# Substitutions in an antibody Fv against a polymerase nucleotidyl transferase domain protein

The target was a polymerase nucleotidyl transferase domain-containing protein from Alphaproteobacteria.

Target sequence: MAETATSDLLEKVLDTLRRSQSDLRREGIVHAAVFGSVARRQERPDSDIDLLVDVDQQASTIDLLDIIRLERLLSRELGRPVELTVRDRLKPAFRAGVEREAVRAY

Starting Fv, numbered sequentially along each chain: VH: QVQLVQSGAEVKKPGASVKVSCKASGYTFTSARIHWVRQAPGQGLEWMGTINPNDGITNYAQKFQGRVSMTRDTSTSTVYMELSSLRYEDTAVYYCARRSIPYDSSSGRYLVIDFDYWGQGTLVTVSS VL: QSVLTQPASVSGSPGQSITISCTGTSSDVRLGDFVSWYQQHPGKAPKLMIYEDSKRPSGVSSRFSGSKSGNTASLTISGLQAEDEADYYCFSYGGRGRDVFGGGTKLTVL

Backbone model:
Amino acid sequence: MAETATSDLLEKVLDTLRRSQSDLRREGIVHAAVFGSVARRQERPDSDIDLLVDVDQQASTIDLLDIIRLERLLSRELGRPVELTVRDRLKPAFRAGVEREAVRAY
Amino acid sequence: QVQLVQSGAEVKKPGASVKVSCKASGYTFTSARIHWVRQAPGQGLEWMGTINPNDGITNYAQKFQGRVSMTRDTSTSTVYMELSSLRYEDTAVYYCARRSIPYDSSSGRYLVIDFDYWGQGTLVTVSS
Amino acid sequence: QSVLTQPASVSGSPGQSITISCTGTSSDVRLGDFVSWYQQHPGKAPKLMIYEDSKRPSGVSSRFSGSKSGNTASLTISGLQAEDEADYYCFSYGGRGRDVFGGGTKLTVL
Repeated sequence: MAETATSDLLEKVLDTLRRSQSDLRREGIVHAAVFGSVARRQERPDSDIDLLVDVDQQASTIDLLDIIRLERLLSRELGRPVELTVRDRLKPAFRAGVEREAVRAY
Repeated sequence: QVQLVQSGAEVKKPGASVKVSCKASGYTFTSARIHWVRQAPGQGLEWMGTINPNDGITNYAQKFQGRVSMTRDTSTSTVYMELSSLRYEDTAVYYCARRSIPYDSSSGRYLVIDFDYWGQGTLVTVSS
Repeated sequence: QSVLTQPASVSGSPGQSITISCTGTSSDVRLGDFVSWYQQHPGKAPKLMIYEDSKRPSGVSSRFSGSKSGNTASLTISGLQAEDEADYYCFSYGGRGRDVFGGGTKLTVL
């Protein structure tokens, strides 16, 4: 098959996160990965992009407003809704599964 | 109805500290951040910092880091801003203001409403 | 370095439209910043006119509109009235201690 005009969505998301790394680190995001349907390459056209992030816990605490701002920035950049999940705030029942499928951007 | 009521005017000498209070009513105190903004005579608005009343976590403008302390008392629904080592240029009206993040059911998303309610302002005069 | 630049003053005649600009660097206006606008009459606390770039709170006249494109936010006042004479400030949420007001614009209605 020739994918003549379309990039792989997972690779597009990883590339966007890598290009934005310095900005995201300035906002307190020290690591970022993709999980969920996009990471499994099972996304539908209407699927959200699920990101797993680690936050800097020494300088300041990332809160709901910070999450909303970053989700809006990344959603605008990627053209699809983005949901940020902070690793340390995952319920233990889900954490191992999410971590197993996650594909790191940085 | 949301209200932010601030403590009264203060006159201080250089080198002293001032503590201004801001009592919130008419909403769930812990659900919205309180910000402090000052305005020197004839000058513009200057953001000083913010406190999340739920957990007491603060973020300060770099200019004030080391001189400002923001605290809250959830039992009285009151936030405090203390500015130390006062200088003549700290003469200003000090405002508290609320930022809210209400859920908007029609869009299915949170709104970010900056400074929809302000306190009446507290004049702090630094003079010898 | 985060700086929001506004013109120091603008003027207009009753009935005209005027626009006040608020220009920042890419990191001040691009990173999902929520731009808001405030009107301040002398001796009064500021009043929120626009939030989230372009939304009007209840009770604010539809003569006030906001927009954002690239690194510039704009407040437009149509049908200018004498009561619109005031100082106007933009504000951008930068997070992590980087929140900032613009320098302010004095609007004079002639």

All structures and binding effects described here were predicted by computation, and none was measured.

## Light p.Arg96Leu

Light p.Arg96Leu, placed in the starting design, was predicted to be unfavorable to binding. Arg96, in CDR-L3, had rested against target Glu27. Leucine gave up a positive charge beside that acid, but no reliable pose emerged to show the consequences. The starting design was kept.

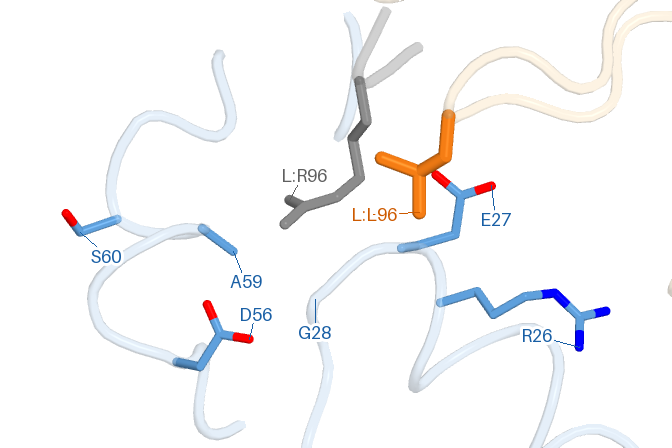
Light p.Arg96Leu near target Arg26 and Glu27, with the old side chain gray, the new one orange and target residues blue. Here and below, any dashes link polar atoms that lie close in one sampled model; a bond that most other predictions lack is treated as absent in the text.

## Light p.Asp33Tyr

The light p.Asp33Tyr variant was expected to bind far more weakly than the starting design. Asp33, in CDR-L1, had formed a salt bridge with target Arg69, which a neutral ring could not reproduce. The variant's pose was too uncertain to interpret, and it was set aside.

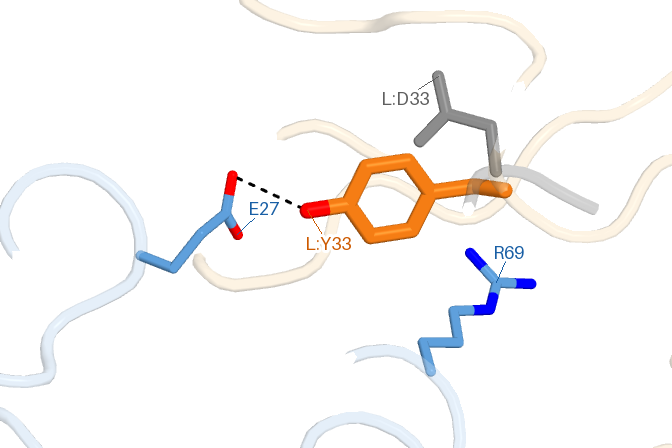
Light p.Asp33Tyr with target Glu27 and Arg69.

## Heavy p.Arg99Glu

In simulations, the heavy p.Arg99Glu variant was predicted to bind more favorably than the starting design, and it became the best design so far. Arg99, in CDR-H3, had lain against target Leu65, whereas Glu99 formed a salt bridge with target Arg69. Reversing the charge probably suited this arginine-rich helix.

The pose also shifted. Heavy Arg33 gained packing on target Leu65 and a salt bridge with target Asp66, though it approached the like-charged Arg69. Heavy Tyr110 and Val112 left target Leu64 and Leu65, respectively, and light Asp33 lost its bridge to Arg69. The benefit may therefore have reflected the whole rearrangement.

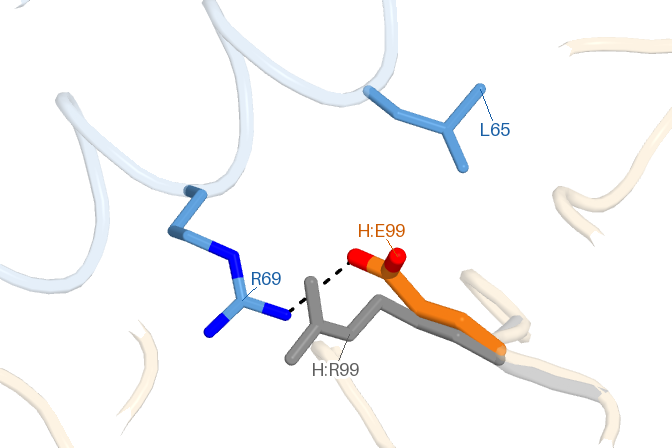
Heavy p.Arg99Glu with target Leu65 and Arg69, the old binder superimposed on the new pose.

## Light p.Gly32Glu

Light p.Gly32Glu appeared to favor binding in the model and was carried forward with heavy Glu99. Both glycine and glutamate at this CDR-L1 position made a backbone hydrogen bond to target Arg76, so the contacts did not explain the gain. Added negative charge near that arginine may have helped.

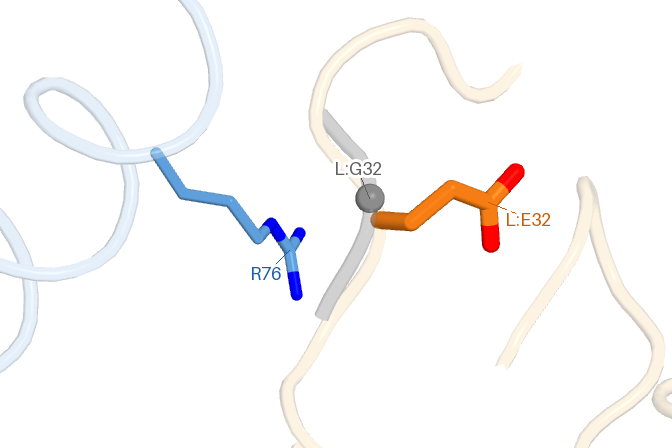
Light p.Gly32Glu with target Arg76.

## Heavy p.Phe115Leu

The heavy p.Phe115Leu variant was predicted to bind about as well as the best design so far, and was not adopted. Neither side chain at this CDR-H3 position touched the target consistently. Light Arg30 lost its packing on target Ser20, apparently at little cost.

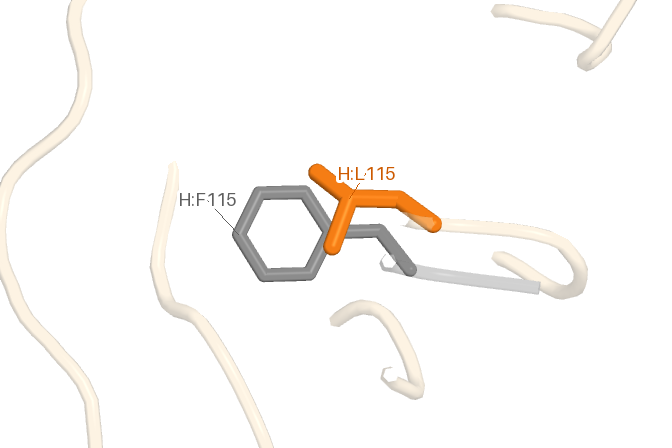
Heavy p.Phe115Leu, with no target residue close enough to draw.

## Light p.Tyr93Trp

In simulations of the complex, the light p.Tyr93Trp variant was computed to bind less favorably than the best design so far. Tryptophan, like tyrosine, lay against target Arg69 from CDR-L3, while light Arg30 lost contact with target Ser20. The larger ring may have fitted less well without adding a useful interaction.

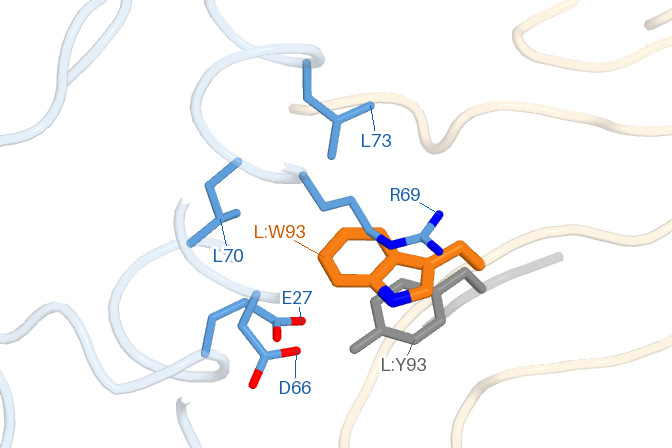
Light p.Tyr93Trp with target Asp66, Arg69 and Leu73.

## Light p.Leu31Phe

Light p.Leu31Phe was computed to be unfavorable to binding. Leu31, in CDR-L1, had packed against target Asp23, Leu73 and Leu74 and made a backbone hydrogen bond to Asp23. Phenylalanine preserved these contacts and reached target Ser20, but light Arg30 and Arg98 lost their packing on target Ser20 and Arg26, respectively. The ring's bulk possibly displaced its neighbors.

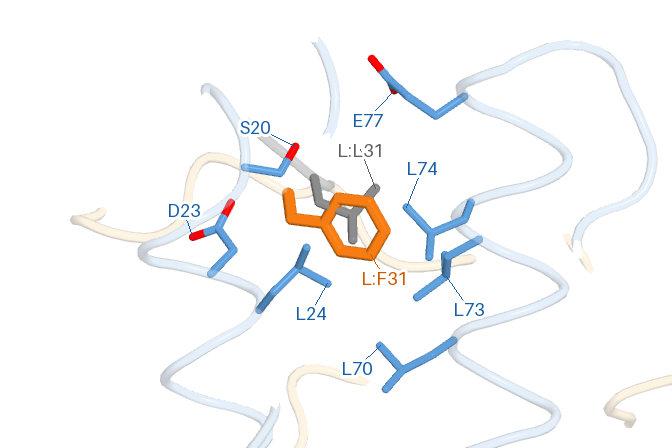
Light p.Leu31Phe with target Ser20, Asp23, Leu73 and Leu74.

## Light p.Arg96Tyr

The light p.Arg96Tyr variant was expected to bind far more weakly than the best design so far. In that design, Arg96 packed on target Glu27, formed a salt bridge with it and hydrogen-bonded to the backbone of target Arg26. Tyrosine packed on both and bonded to the backbone of target Asp23 and Glu27. These neutral contacts apparently could not replace the charge pairing.

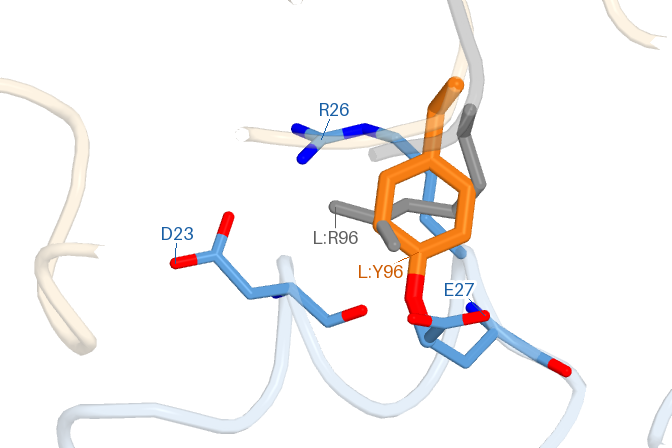
Light p.Arg96Tyr with target Asp23, Arg26 and Glu27, the old binder superimposed on the new pose.

## Light p.Arg96Ser

Simulations predicted that the light p.Arg96Ser variant would bind less favorably than the best design so far. Serine only grazed target Arg26 and Glu27, and light Arg30 came away from target Ser20. A small polar residue presumably lacked both the reach and the charge of arginine.

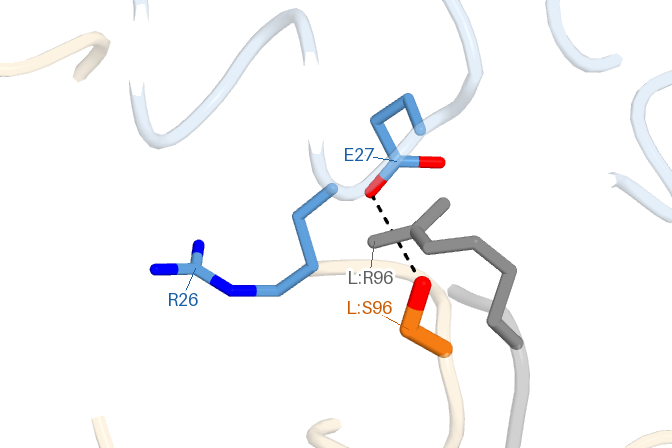
Light p.Arg96Ser with target Arg26 and Glu27.

## Light p.Asp53Glu

Light p.Asp53Glu seemed, by prediction, to weaken binding. Either acid at this CDR-L2 position formed a salt bridge with target Arg76, and light Leu31 gained packing on target Glu77. The contacts thus left the decline unexplained, although a longer, more flexible side chain can cost more to hold in place.

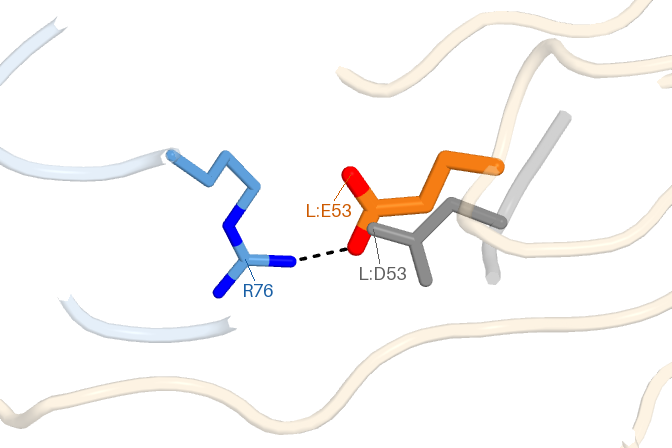
Light p.Asp53Glu with target Arg76.

## Heavy p.Asp114Thr

The heavy p.Asp114Thr variant was predicted to bind far more weakly than the best design so far. Neither residue at this CDR-H3 position made lasting contact with the target. However, light Arg30 and Leu31 lost their backbone hydrogen bonds to target Asp23, heavy Ile57 left target Thr61, and light Arg96 approached the like-charged target Arg69. Asp114 may have supported the interface indirectly, through loop shape or charge.

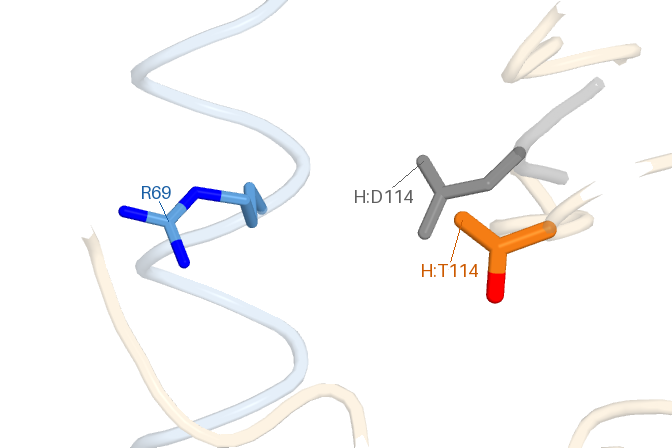
Heavy p.Asp114Thr with target Arg69.

## Heavy p.Val112Lys

In simulations, the heavy p.Val112Lys variant was predicted to bind far less favorably than the best design so far. Val112, in CDR-H3, had packed against target Ile68 and Arg69. No dependable pose was obtained with lysine, but a long cation would plausibly be ill suited to a site between a hydrophobic residue and an arginine.

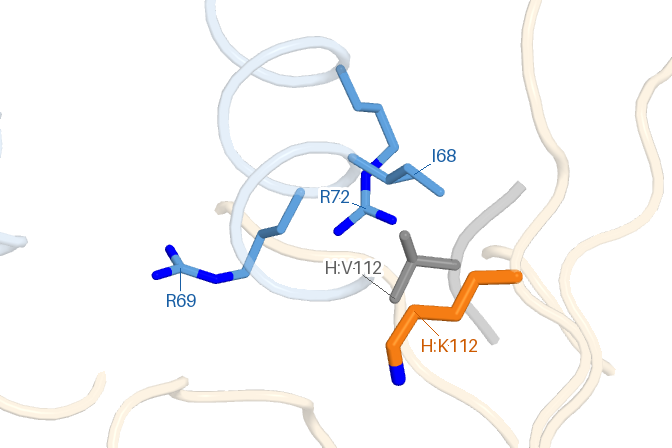
Heavy p.Val112Lys with target Ile68, Arg69 and Arg72.

## Light p.Arg96Leu with heavy Glu99 and light Glu32

Light p.Arg96Leu, now placed in the best design so far, was computed to be strongly unfavorable. Leucine scarcely reached target Arg26 and Glu27, losing arginine's hydrogen bond and salt bridge, and light Arg98 no longer packed on Arg26. Together with tyrosine and serine, this suggested that the site called for a long, positively charged side chain.

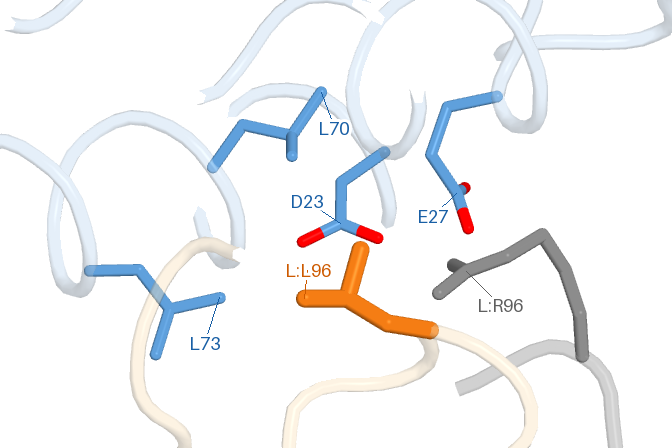
Light p.Arg96Leu with target Asp23, Glu27 and Leu73, the old binder superimposed on the new pose.

## Light p.Asp33Phe

The light p.Asp33Phe variant was expected to bind more weakly than the best design so far. Asp33 by now only brushed target Leu73 and Arg76. Phenylalanine packed on Leu73, but light Leu31 lost contact with target Leu74. Since aromatic rings fared poorly here whether or not aspartate had a salt bridge to lose, bulk or reduced negative charge may have been responsible.

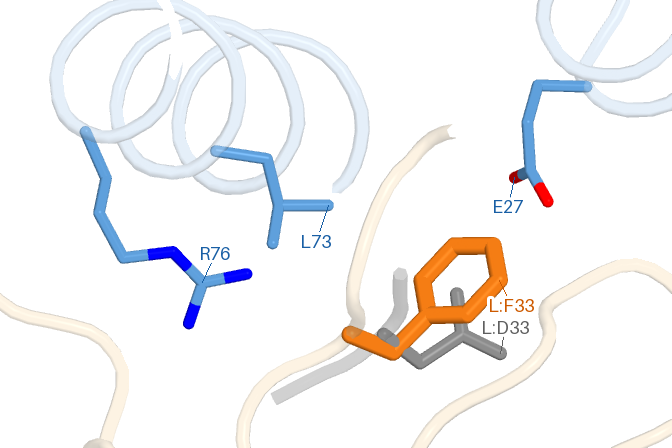
Light p.Asp33Phe with target Leu73 and Arg76.

## Light p.Tyr93Phe

In simulations of the complex, the light p.Tyr93Phe variant was computed to bind more favorably than the best design so far, and it was carried forward. The ring stayed against target Arg69, while light Leu31 gained packing on target Glu77 and light Arg30 left target Ser20. Tyrosine had hydrogen-bonded to target Asp66 in the starting design but no longer did. Phenylalanine may have shed a hydroxyl with no target partner while avoiding the bulk of tryptophan.

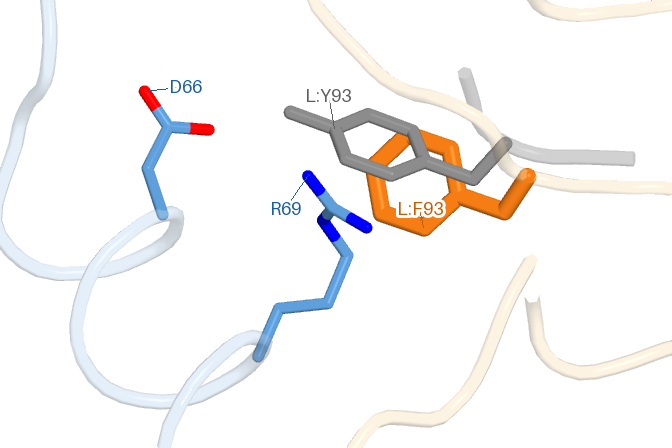
Light p.Tyr93Phe with target Asp66 and Arg69.

## Light p.Asp28Phe

Light p.Asp28Phe was predicted to be strongly unfavorable to binding. Neither residue at this CDR-L1 position engaged the target steadily. Light Leu31 lost its packing on target Asp23, and light Arg96 gained a hydrogen bond to the backbone of target Thr61, which hinted at an indirect disturbance of the loops.

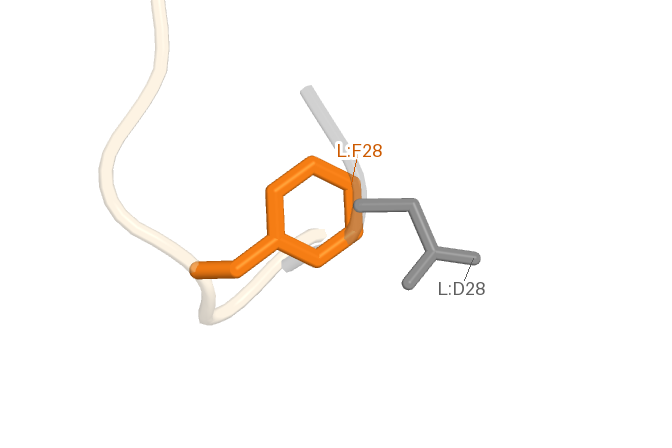
Light p.Asp28Phe, the old binder superimposed on the new pose, with no target residue close enough to draw.

## Light p.Val29Ile

The light p.Val29Ile variant was expected to bind more weakly than the best design so far. Both side chains, in CDR-L1, made only glancing contact with target Asp23, and light Arg96 gained a salt bridge with target Asp66. These contacts offered no clear reason for the decline.

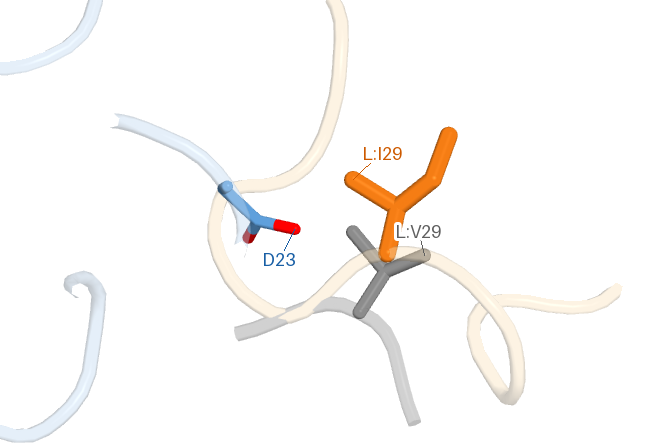
Light p.Val29Ile with target Asp23.

## The final design

The best design overall combined heavy p.Arg99Glu with light p.Gly32Glu and p.Tyr93Phe. It was predicted to bind far better than the starting Fv, with moderate confidence in the modelled interface.

Final sequence: VH: QVQLVQSGAEVKKPGASVKVSCKASGYTFTSARIHWVRQAPGQGLEWMGTINPNDGITNYAQKFQGRVSMTRDTSTSTVYMELSSLRYEDTAVYYCARESIPYDSSSGRYLVIDFDYWGQGTLVTVSS VL: QSVLTQPASVSGSPGQSITISCTGTSSDVRLEDFVSWYQQHPGKAPKLMIYEDSKRPSGVSSRFSGSKSGNTASLTISGLQAEDEADYYCFSFGGRGRDVFGGGTKLTVL

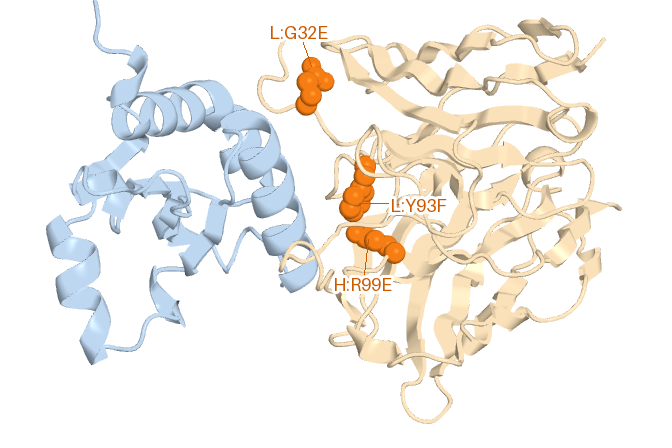
The final complex, with the target pale blue, the binder pale orange and the side chains that differ from the start as orange spheres.

## What the predictions favored against this target

The predictions favored acidic residues around the target's helical Arg69, Arg72 and Arg76. Light Glu52 paired with Arg72 and light Asp53 with Arg76, which also bonded to the backbone of light Glu32. Glutamate was preferred to arginine at heavy 99, although its bridge to Arg69 was not evident in the final model. The target's acidic patches called for the opposite charge: heavy Arg33 at Asp63 and Asp66, and light Arg96 and Arg98 at Glu27.

Between these charges, the models favored hydrophobic side chains of fitting size. Heavy Ile101, Tyr110 and Val112 covered target Ile68, light Leu31 met Leu73 and Leu74, light Phe34 lay along Arg72, Leu73 and Arg76, and light Phe93 rested on Arg69.

The predictions argued against neutral replacements for light Arg96, lysine at heavy 112, aromatic rings at light 28, 31 and 33, and tryptophan at light 93. Even slight lengthening of light Val29 or Asp53 was disfavored. Heavy Asp114 and light Asp28 appeared worth preserving despite having no steady contact with the target.